# An antibody Fv against excinuclease ABC subunit C

The starting design is an antibody Fv whose heavy-chain (HC) and light-chain (LC) loops lie across helices and strands of its target, excinuclease ABC subunit C from Candidatus Nealsonbacteria. The target sequence may represent just one domain of that protein.

Target: MYYIYILRWKRNNQFYIGYTNDLTRRIKQHKRGGCSELIYYEAYQSEKIARQRERKLKYYGSAWRALKKRIIA

Starting design: VH: EVQLVESGGSVVQPGRALRLSCAASGITVSDYDMYWVRQAPGKGLEWLGYIDDEPGDTYYADSVKGRFTISRDNSKNTLYLQMNSLRIEDTAVYYCAKGLDPAVSPFLNMDVWGQGTTVTVSS VL: QSVLTQPRSVSGSPGQSVTISCTGTSSDVGFDFGVSWYQQHPGKAPKFMIYDTSIRESGVPDRFSGSKSGNTASLIISGLQAEDEADYYCSSQLNWFVLVFGGGTQLTVL

This is the structural model for those sequences.
């Protein structure tokens, strides 16, 4: 499985979009300092599709804004 | 203690190629975003690009895209900058740098720098 | 010309405060990702000072602080000391993939 994931950084409420093939390990790495939280992820069987999704969110502000409206209160 | 040591800088003619190395100690290079930055004599810092820790994709400044290639060799714990089609304006001190621990910040930043290696391109 | 504009030089006397500005050339340049600050003494590699706009790197004296307002980030140095005489660079991301430096500011302590 291949993942895109979204962290929120507690200090400044800043968001980070990431990609990994091992979500548990990568989230544990990011969270060691207690400064962030995982707020969302998507899982894909295809690495290509996961990478396309990551790039769409990162290259196209409208894609990211649309996702934020769905997952952020 | 984290140390980064650049090497391979020399005097070369325009149109030639050169490979710079950045040997790391105190870290595993594949655990961090790793960067190349240059500084021409009397000028400011210019970010050249980086290789991300995962999945190891490379990204470049427009000024060097297509001519420079960043890579790493995990068995040697070493970052590389392959520079092709060198021009006089590529004359600079070249620094490698390490990104912050992803637990501290996953964004682009450079917390530990090498001391630099000098590339001079002249006829 | 950099998309992050810094004054070419600033000066101050020992014990005074100075501010070094870093202004994006448009309202959306760089500040969604935060701003970092680097200090460079002559002949030396840059030193990492501030990240995420206002967070000091470990070992950086608390007389260095960072902030932003609108399209301008600021490095504030209080209680100036002779060793603060250096070049200072801001940096930020243009997007998820690209980082830029400001043009640099030469600080002179008189």

Residues are numbered sequentially along each chain, not by an antibody convention. All structures and changes in binding described here are computed predictions, and none has been confirmed by measurement.

In CDR-H2, HC Asp53, Glu54 and Asp57 form salt bridges with the target's helical Arg26, Arg25 and Arg51, respectively. In CDR-H3, HC Asp101 pairs with target Arg32, while HC Pro106 and Phe107 rest on a strand surface formed by target Trp9, Gln14 and Tyr16. LC Ile55 touches target Arg11, LC Trp96 lies against target Tyr16, Ile17 and Lys58, and LC Phe97 meets target Lys58 and Tyr59.

Each variant is built on, and compared with, the best design so far, called the template.

## 1. HC D57L

What happens when leucine replaces this CDR-H2 aspartate?

The variant ranks far lower than the starting design, which remains the template. HC Asp57 forms a salt bridge with target Arg51, and with leucine the complex can no longer be modelled reliably. Leucine branches much as aspartate does but has no charge, so the likely cost is leaving the arginine without its partner.

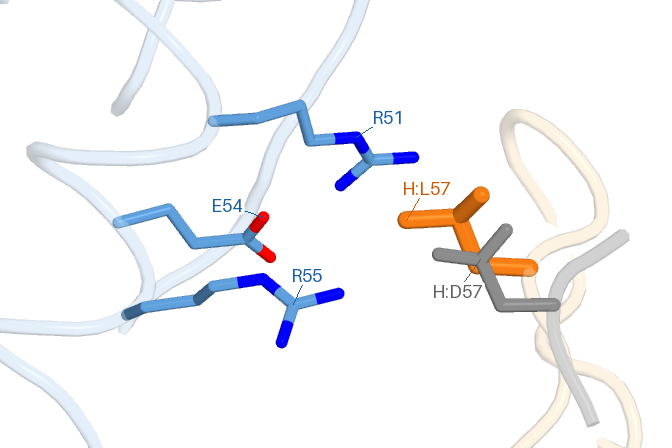
HC D57L is shown with target Arg51, Glu54 and Arg55, with the old side chain gray, the new one orange and target residues blue. Throughout, dashed lines are the polar contacts of just the one model drawn; the text counts only contacts that most of the models share.

## 2. HC D53W

How does tryptophan fare in place of another CDR-H2 aspartate?

It underperforms in silico and is not kept. HC Asp53 pairs with target Arg26, whereas the tryptophan variant has no dependable placement on the target. A large indole may be hard to accommodate beside this helix. The charge disappears too, so this variant alone cannot separate the effect of bulk from that of the missing salt bridge.

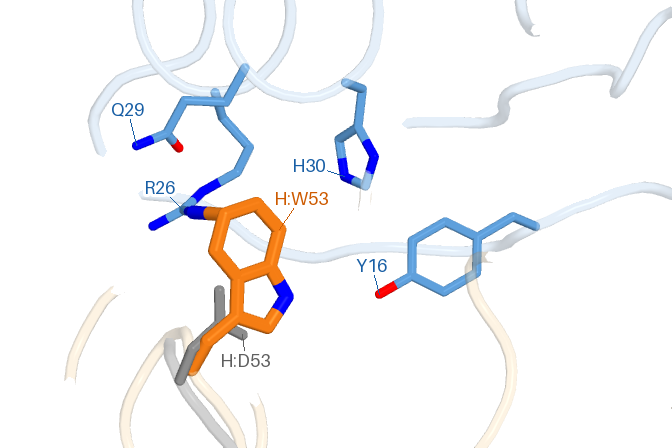
HC D53W is shown with target Tyr16, Arg26, Gln29 and His30.

## 3. LC F97V

What follows from exchanging a CDR-L3 phenylalanine for valine?

The variant comes out ahead in the prediction and becomes the template. Valine touches target Lys58 and Tyr59 just as phenylalanine does, so a compact hydrophobic group appears sufficient here.

Elsewhere, HC Tyr59 comes to rest against target Tyr59. However, HC Pro102 loses its contacts with target Gln29 and His30, LC Asp32 loses a backbone hydrogen bond with target Gln14, and HC Asp52 and Asp57 approach the like-charged target Glu54. The smaller side chain may let the Fv settle differently, but these mixed changes do not clearly explain the gain.

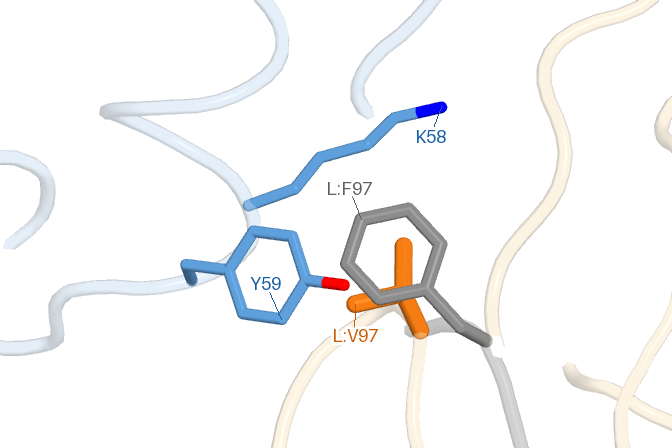
LC F97V is shown with target Lys58 and Tyr59.

## 4. HC F107W

How does the design respond to a larger aromatic ring in CDR-H3?

Tryptophan makes a poorer predicted binder, so phenylalanine stays. In this template HC Phe107 lies against target Gln14, and tryptophan does the same without finding another partner. HC Glu54 also stops packing against target Thr20, although HC Asp52 moves away from target Glu54. The larger ring may shift the fit while offering nothing in return.

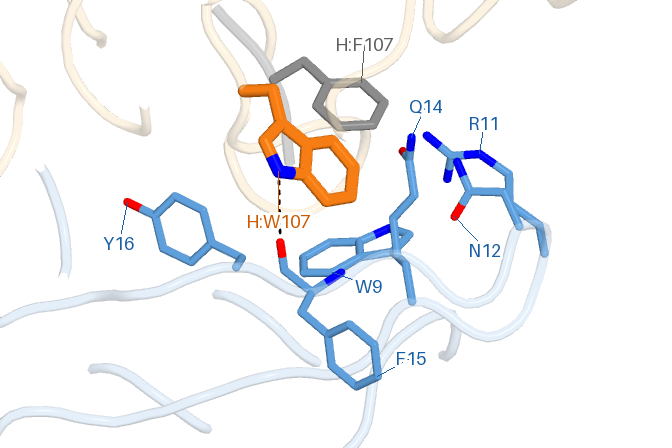
HC F107W is shown with target Trp9, Arg11, Asn12, Gln14, Phe15 and Tyr16.

## 5. HC P55S

What is the effect of serine in place of the CDR-H2 proline?

The replacement is predicted to stabilize the complex and joins LC F97V in the template. Proline rests against target Tyr19 and Arg51. Serine keeps the Tyr19 contact and engages Arg51 through a backbone hydrogen bond. Meanwhile, HC Pro102 settles against target Arg26 and Gln29, and HC Asp52 is no longer close to target Glu54.

Proline restricts backbone geometry, so removing it plausibly lets this acidic loop fit its partners more comfortably.

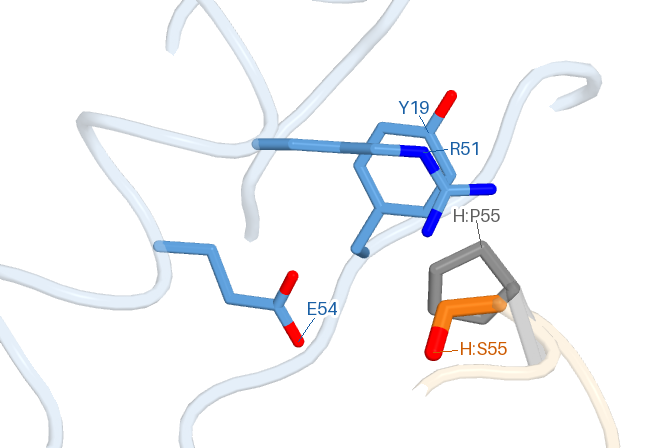
HC P55S is shown with target Tyr19, Arg51 and Glu54.

## 6. HC F107Y

What does adding a hydroxyl to the CDR-H3 phenylalanine do?

This variant falls far behind in the prediction and is discarded. In the current template, HC Phe107 nestles among target Trp9, Gln14, Phe15 and Tyr16. Tyrosine retains only Gln14 from that group and forms a hydrogen bond with target Asn12. LC Phe33 also loses target Gln14, and LC Asp52 loses its hydrogen bond to target Trp9.

New contacts, including a salt bridge from HC Asp101 to target Arg32, do not compensate. Taken with the tryptophan result, this suggests a site that suits a plain phenyl ring and has little tolerance for additions.

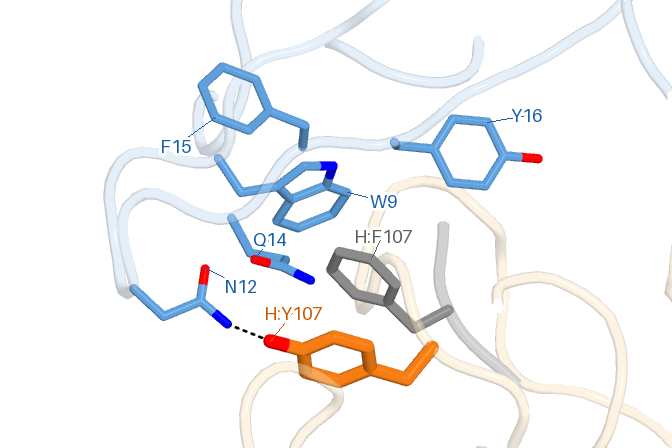
HC F107Y is shown with target Trp9, Asn12, Gln14, Phe15 and Tyr16.

## 7. HC Y59H

How does histidine compare with tyrosine at this CDR-H2 position?

Histidine outperforms it in silico and is carried forward alongside HC P55S and LC F97V. HC Tyr59 simply leans against target Tyr59, while histidine preserves that contact and adds a hydrogen bond to the same residue. With no contacts changing elsewhere, the likely explanation is local: the smaller ring places a nitrogen within bonding reach of the target tyrosine.

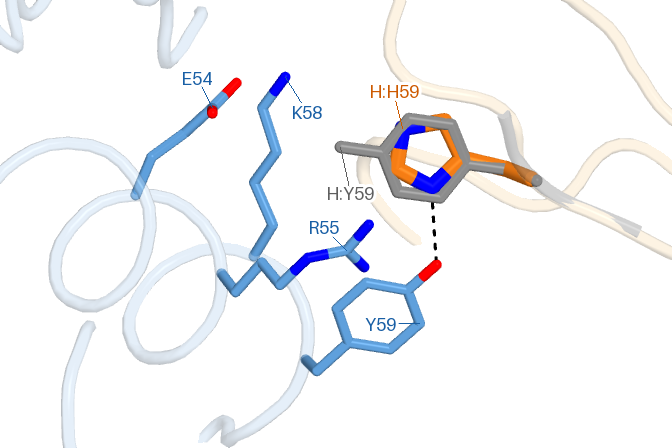
HC Y59H is shown with target Glu54, Arg55, Lys58 and Tyr59.

## 8. HC D53E

What happens if this CDR-H2 acid grows by one methylene?

The variant ranks lower, and the template keeps aspartate. Both acids form a salt bridge with target Arg26, but the light chain's contacts change. LC Asp32, Phe33 and Asp52 lose interactions with target Asn12, Gln14 and Arg11, respectively, while LC Asp52 gains a hydrogen bond to Asn12. Accommodating the longer side chain may displace the Fv, which would fit the result with bulky tryptophan.

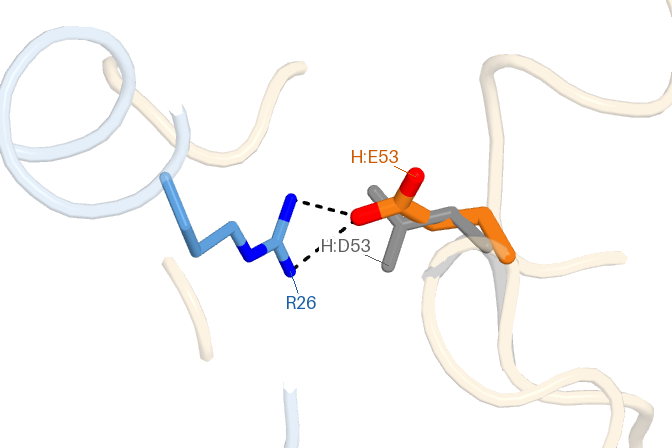
HC D53E is shown with target Arg26.

## 9. HC S105G

How does the design fare when a CDR-H3 serine becomes glycine?

It is a poorer predicted binder, so serine is retained. Either residue only grazes target Trp9, and direct contact therefore does not explain the difference. HC Pro102 and Pro106 gain contacts with target His30, and LC Phe33 gains a backbone hydrogen bond with target Gln14, but LC Asp32 and Asp52 lose hydrogen bonds around target Trp9, Arg11 and Asn12. Glycine may loosen the loop and unsettle its neighbours.

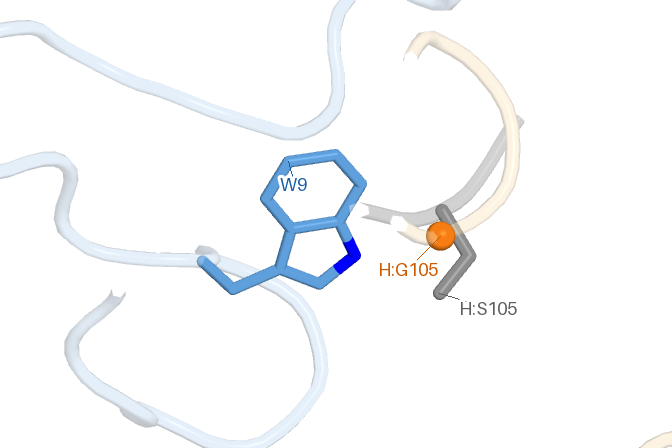
HC S105G is shown with target Trp9.

## 10. LC D52Q

What comes of putting glutamine in place of the CDR-L2 aspartate?

The replacement is predicted to destabilize the complex substantially and is dropped. LC Asp52 hydrogen-bonds to target Trp9 and holds target Arg11 through a salt bridge, a backbone hydrogen bond and close packing. Glutamine still bonds to Trp9 and rests against it, but loses Arg11 altogether.

LC Asp32 and Phe33 lose contacts too, and new ones from LC Asn95 to target Lys58 and Tyr59 do not make up the difference. The arginine appears to favor a short, charged partner over a longer, neutral one.

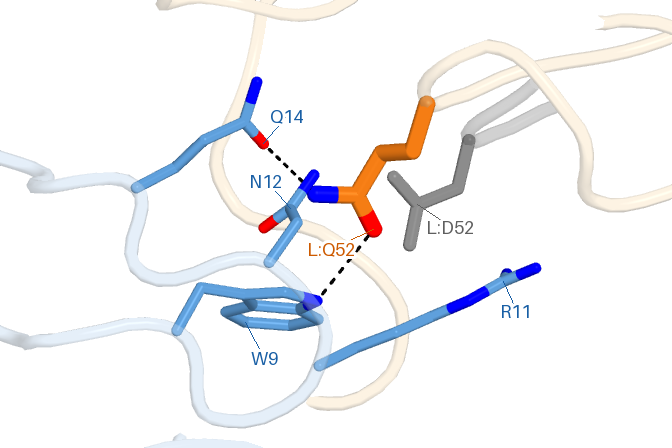
LC D52Q is shown with target Trp9, Arg11, Asn12 and Gln14.

## 11. HC E54L

How does leucine perform in place of the CDR-H2 glutamate?

It underperforms by a wide margin in silico, leaving the template unchanged. HC Glu54 forms salt bridges with target Arg25 and Arg26, hydrogen-bonds to target Thr20, and lies against Thr20 and Arg26. The leucine variant yields no trustworthy model of the complex. A hydrocarbon side chain can supply neither the charge nor the hydrogen bond, which probably explains the drop.

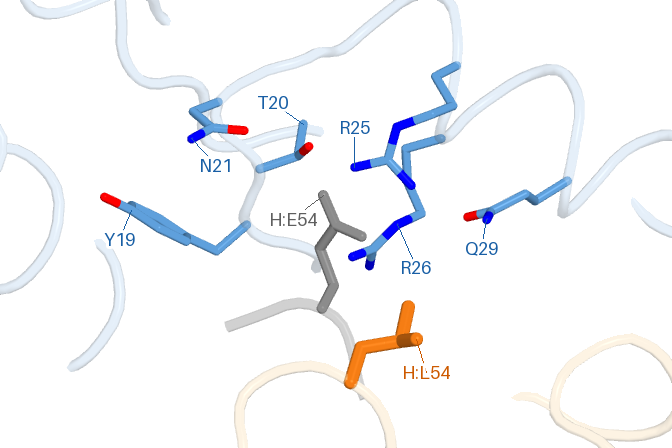
HC E54L is shown with target Tyr19, Thr20, Asn21, Arg25, Arg26 and Gln29.

## 12. LC G34R

What does arginine do when it replaces a CDR-L1 glycine?

The variant comes out behind in the prediction, and glycine stays. LC Gly34 only brushes target Asn12, whereas arginine reaches target Gln14. LC Phe33 loses its own Gln14 contact, and LC Asp32 and Asp52 lose hydrogen bonds with target Asn12 and Trp9, respectively. Other hydrogen bonds appear, including one from the LC Asp28 region of the backbone contact with target Arg65, but the long side chain seems to disturb more than it contributes.

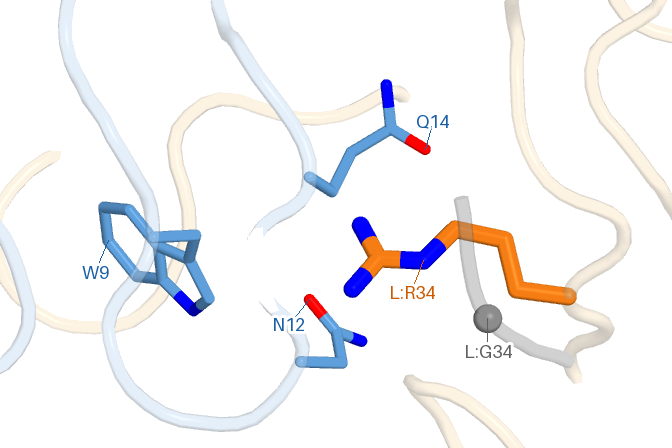
LC G34R is shown with target Trp9, Asn12 and Gln14.

## 13. HC E54H

How does the CDR-H2 glutamate position respond to histidine?

The variant ranks far below the template and is set aside. The glutamate's links to target Thr20, Arg25 and Arg26 give way to a complex whose arrangement is uncertain. Histidine can form hydrogen bonds but offers no negative charge. Together with the leucine result, this suggests that the arginine pair calls for a carboxylate and that polarity alone is insufficient.

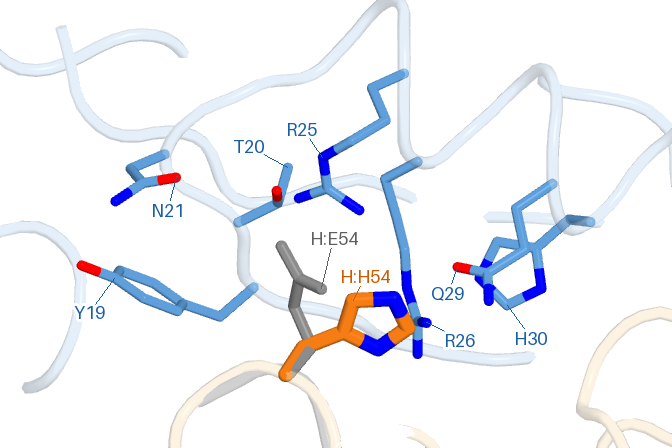
HC E54H is shown with target Tyr19, Thr20, Asn21, Arg25, Arg26, Gln29 and His30, with the variant overlaid on the earlier design's pose.

## 14. HC D53G

What happens when this CDR-H2 side chain is removed entirely?

The variant draws about level in the prediction, so the template stands. Glycine gives up the salt bridge with target Arg26 and makes no consistent target contact, while HC Asp52 moves close to target Glu54. That salt bridge thus appears dispensable, perhaps because HC Glu54 also pairs with Arg26 in the template. Size, more than charge, best accounts for the tryptophan, glutamate and glycine results together.

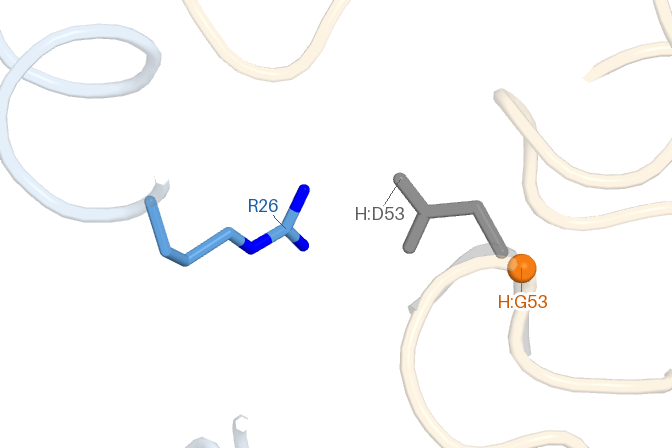
HC D53G is shown with target Arg26.

## 15. LC I55L

How does leucine compare with isoleucine in CDR-L2?

The two rank about equally, and isoleucine is kept. Both lie against target Arg11, with no contact changes elsewhere. This position seems to accept either branching pattern in an aliphatic side chain of this size.

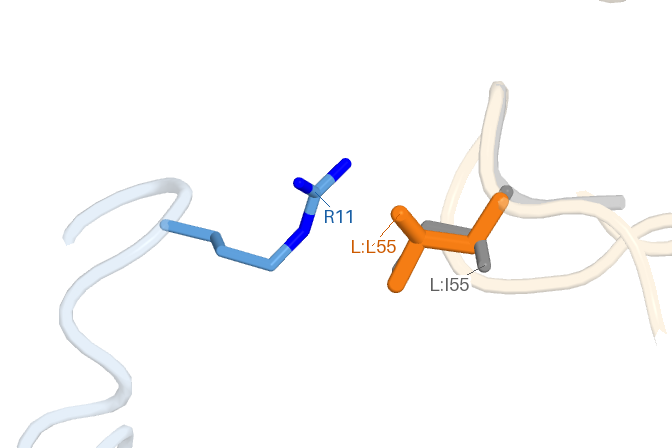
LC I55L is shown with target Arg11.

## What this target wants from a binder

The best design, from variant 7, carries HC P55S + Y59H and LC F97V. It is a far better predicted binder than the starting design, and its interface is modelled with confidence.

Final design: VH: EVQLVESGGSVVQPGRALRLSCAASGITVSDYDMYWVRQAPGKGLEWLGYIDDESGDTHYADSVKGRFTISRDNSKNTLYLQMNSLRIEDTAVYYCAKGLDPAVSPFLNMDVWGQGTTVTVSS VL: QSVLTQPRSVSGSPGQSVTISCTGTSSDVGFDFGVSWYQQHPGKAPKFMIYDTSIRESGVPDRFSGSKSGNTASLIISGLQAEDEADYYCSSQLNWVVLVFGGGTQLTVL

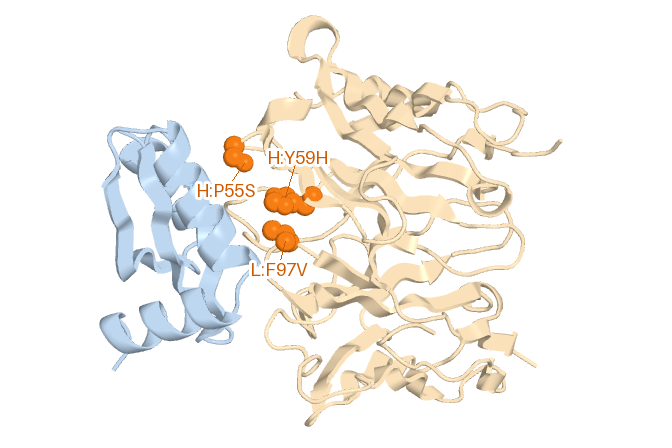
The whole final complex is shown with the target pale blue, the binder pale orange and the side chains that differ from the start as orange spheres.

The predictions favor acids facing the target's arginines: HC Glu54 at Arg25 and Arg26, HC Asp57 at Arg51, and LC Asp52 at Arg11. Every uncharged replacement tried at these positions carries a large predicted cost. They also favor phenylalanine at HC 107, against the target's Trp9, Gln14, Phe15 and Tyr16.

Around target Lys58 and Tyr59, the preferred side chains are modest in size: valine at LC 97 and a hydrogen-bonding histidine at HC 59. Serine is favored over proline at HC 55, beside target Tyr19 and Arg51, while LC 55 accepts isoleucine or leucine.

Beyond keeping those acids, the predictions favor avoiding side chains larger than aspartate at HC 53, tyrosine or tryptophan at HC 107, glycine at HC 105 and arginine at LC 34.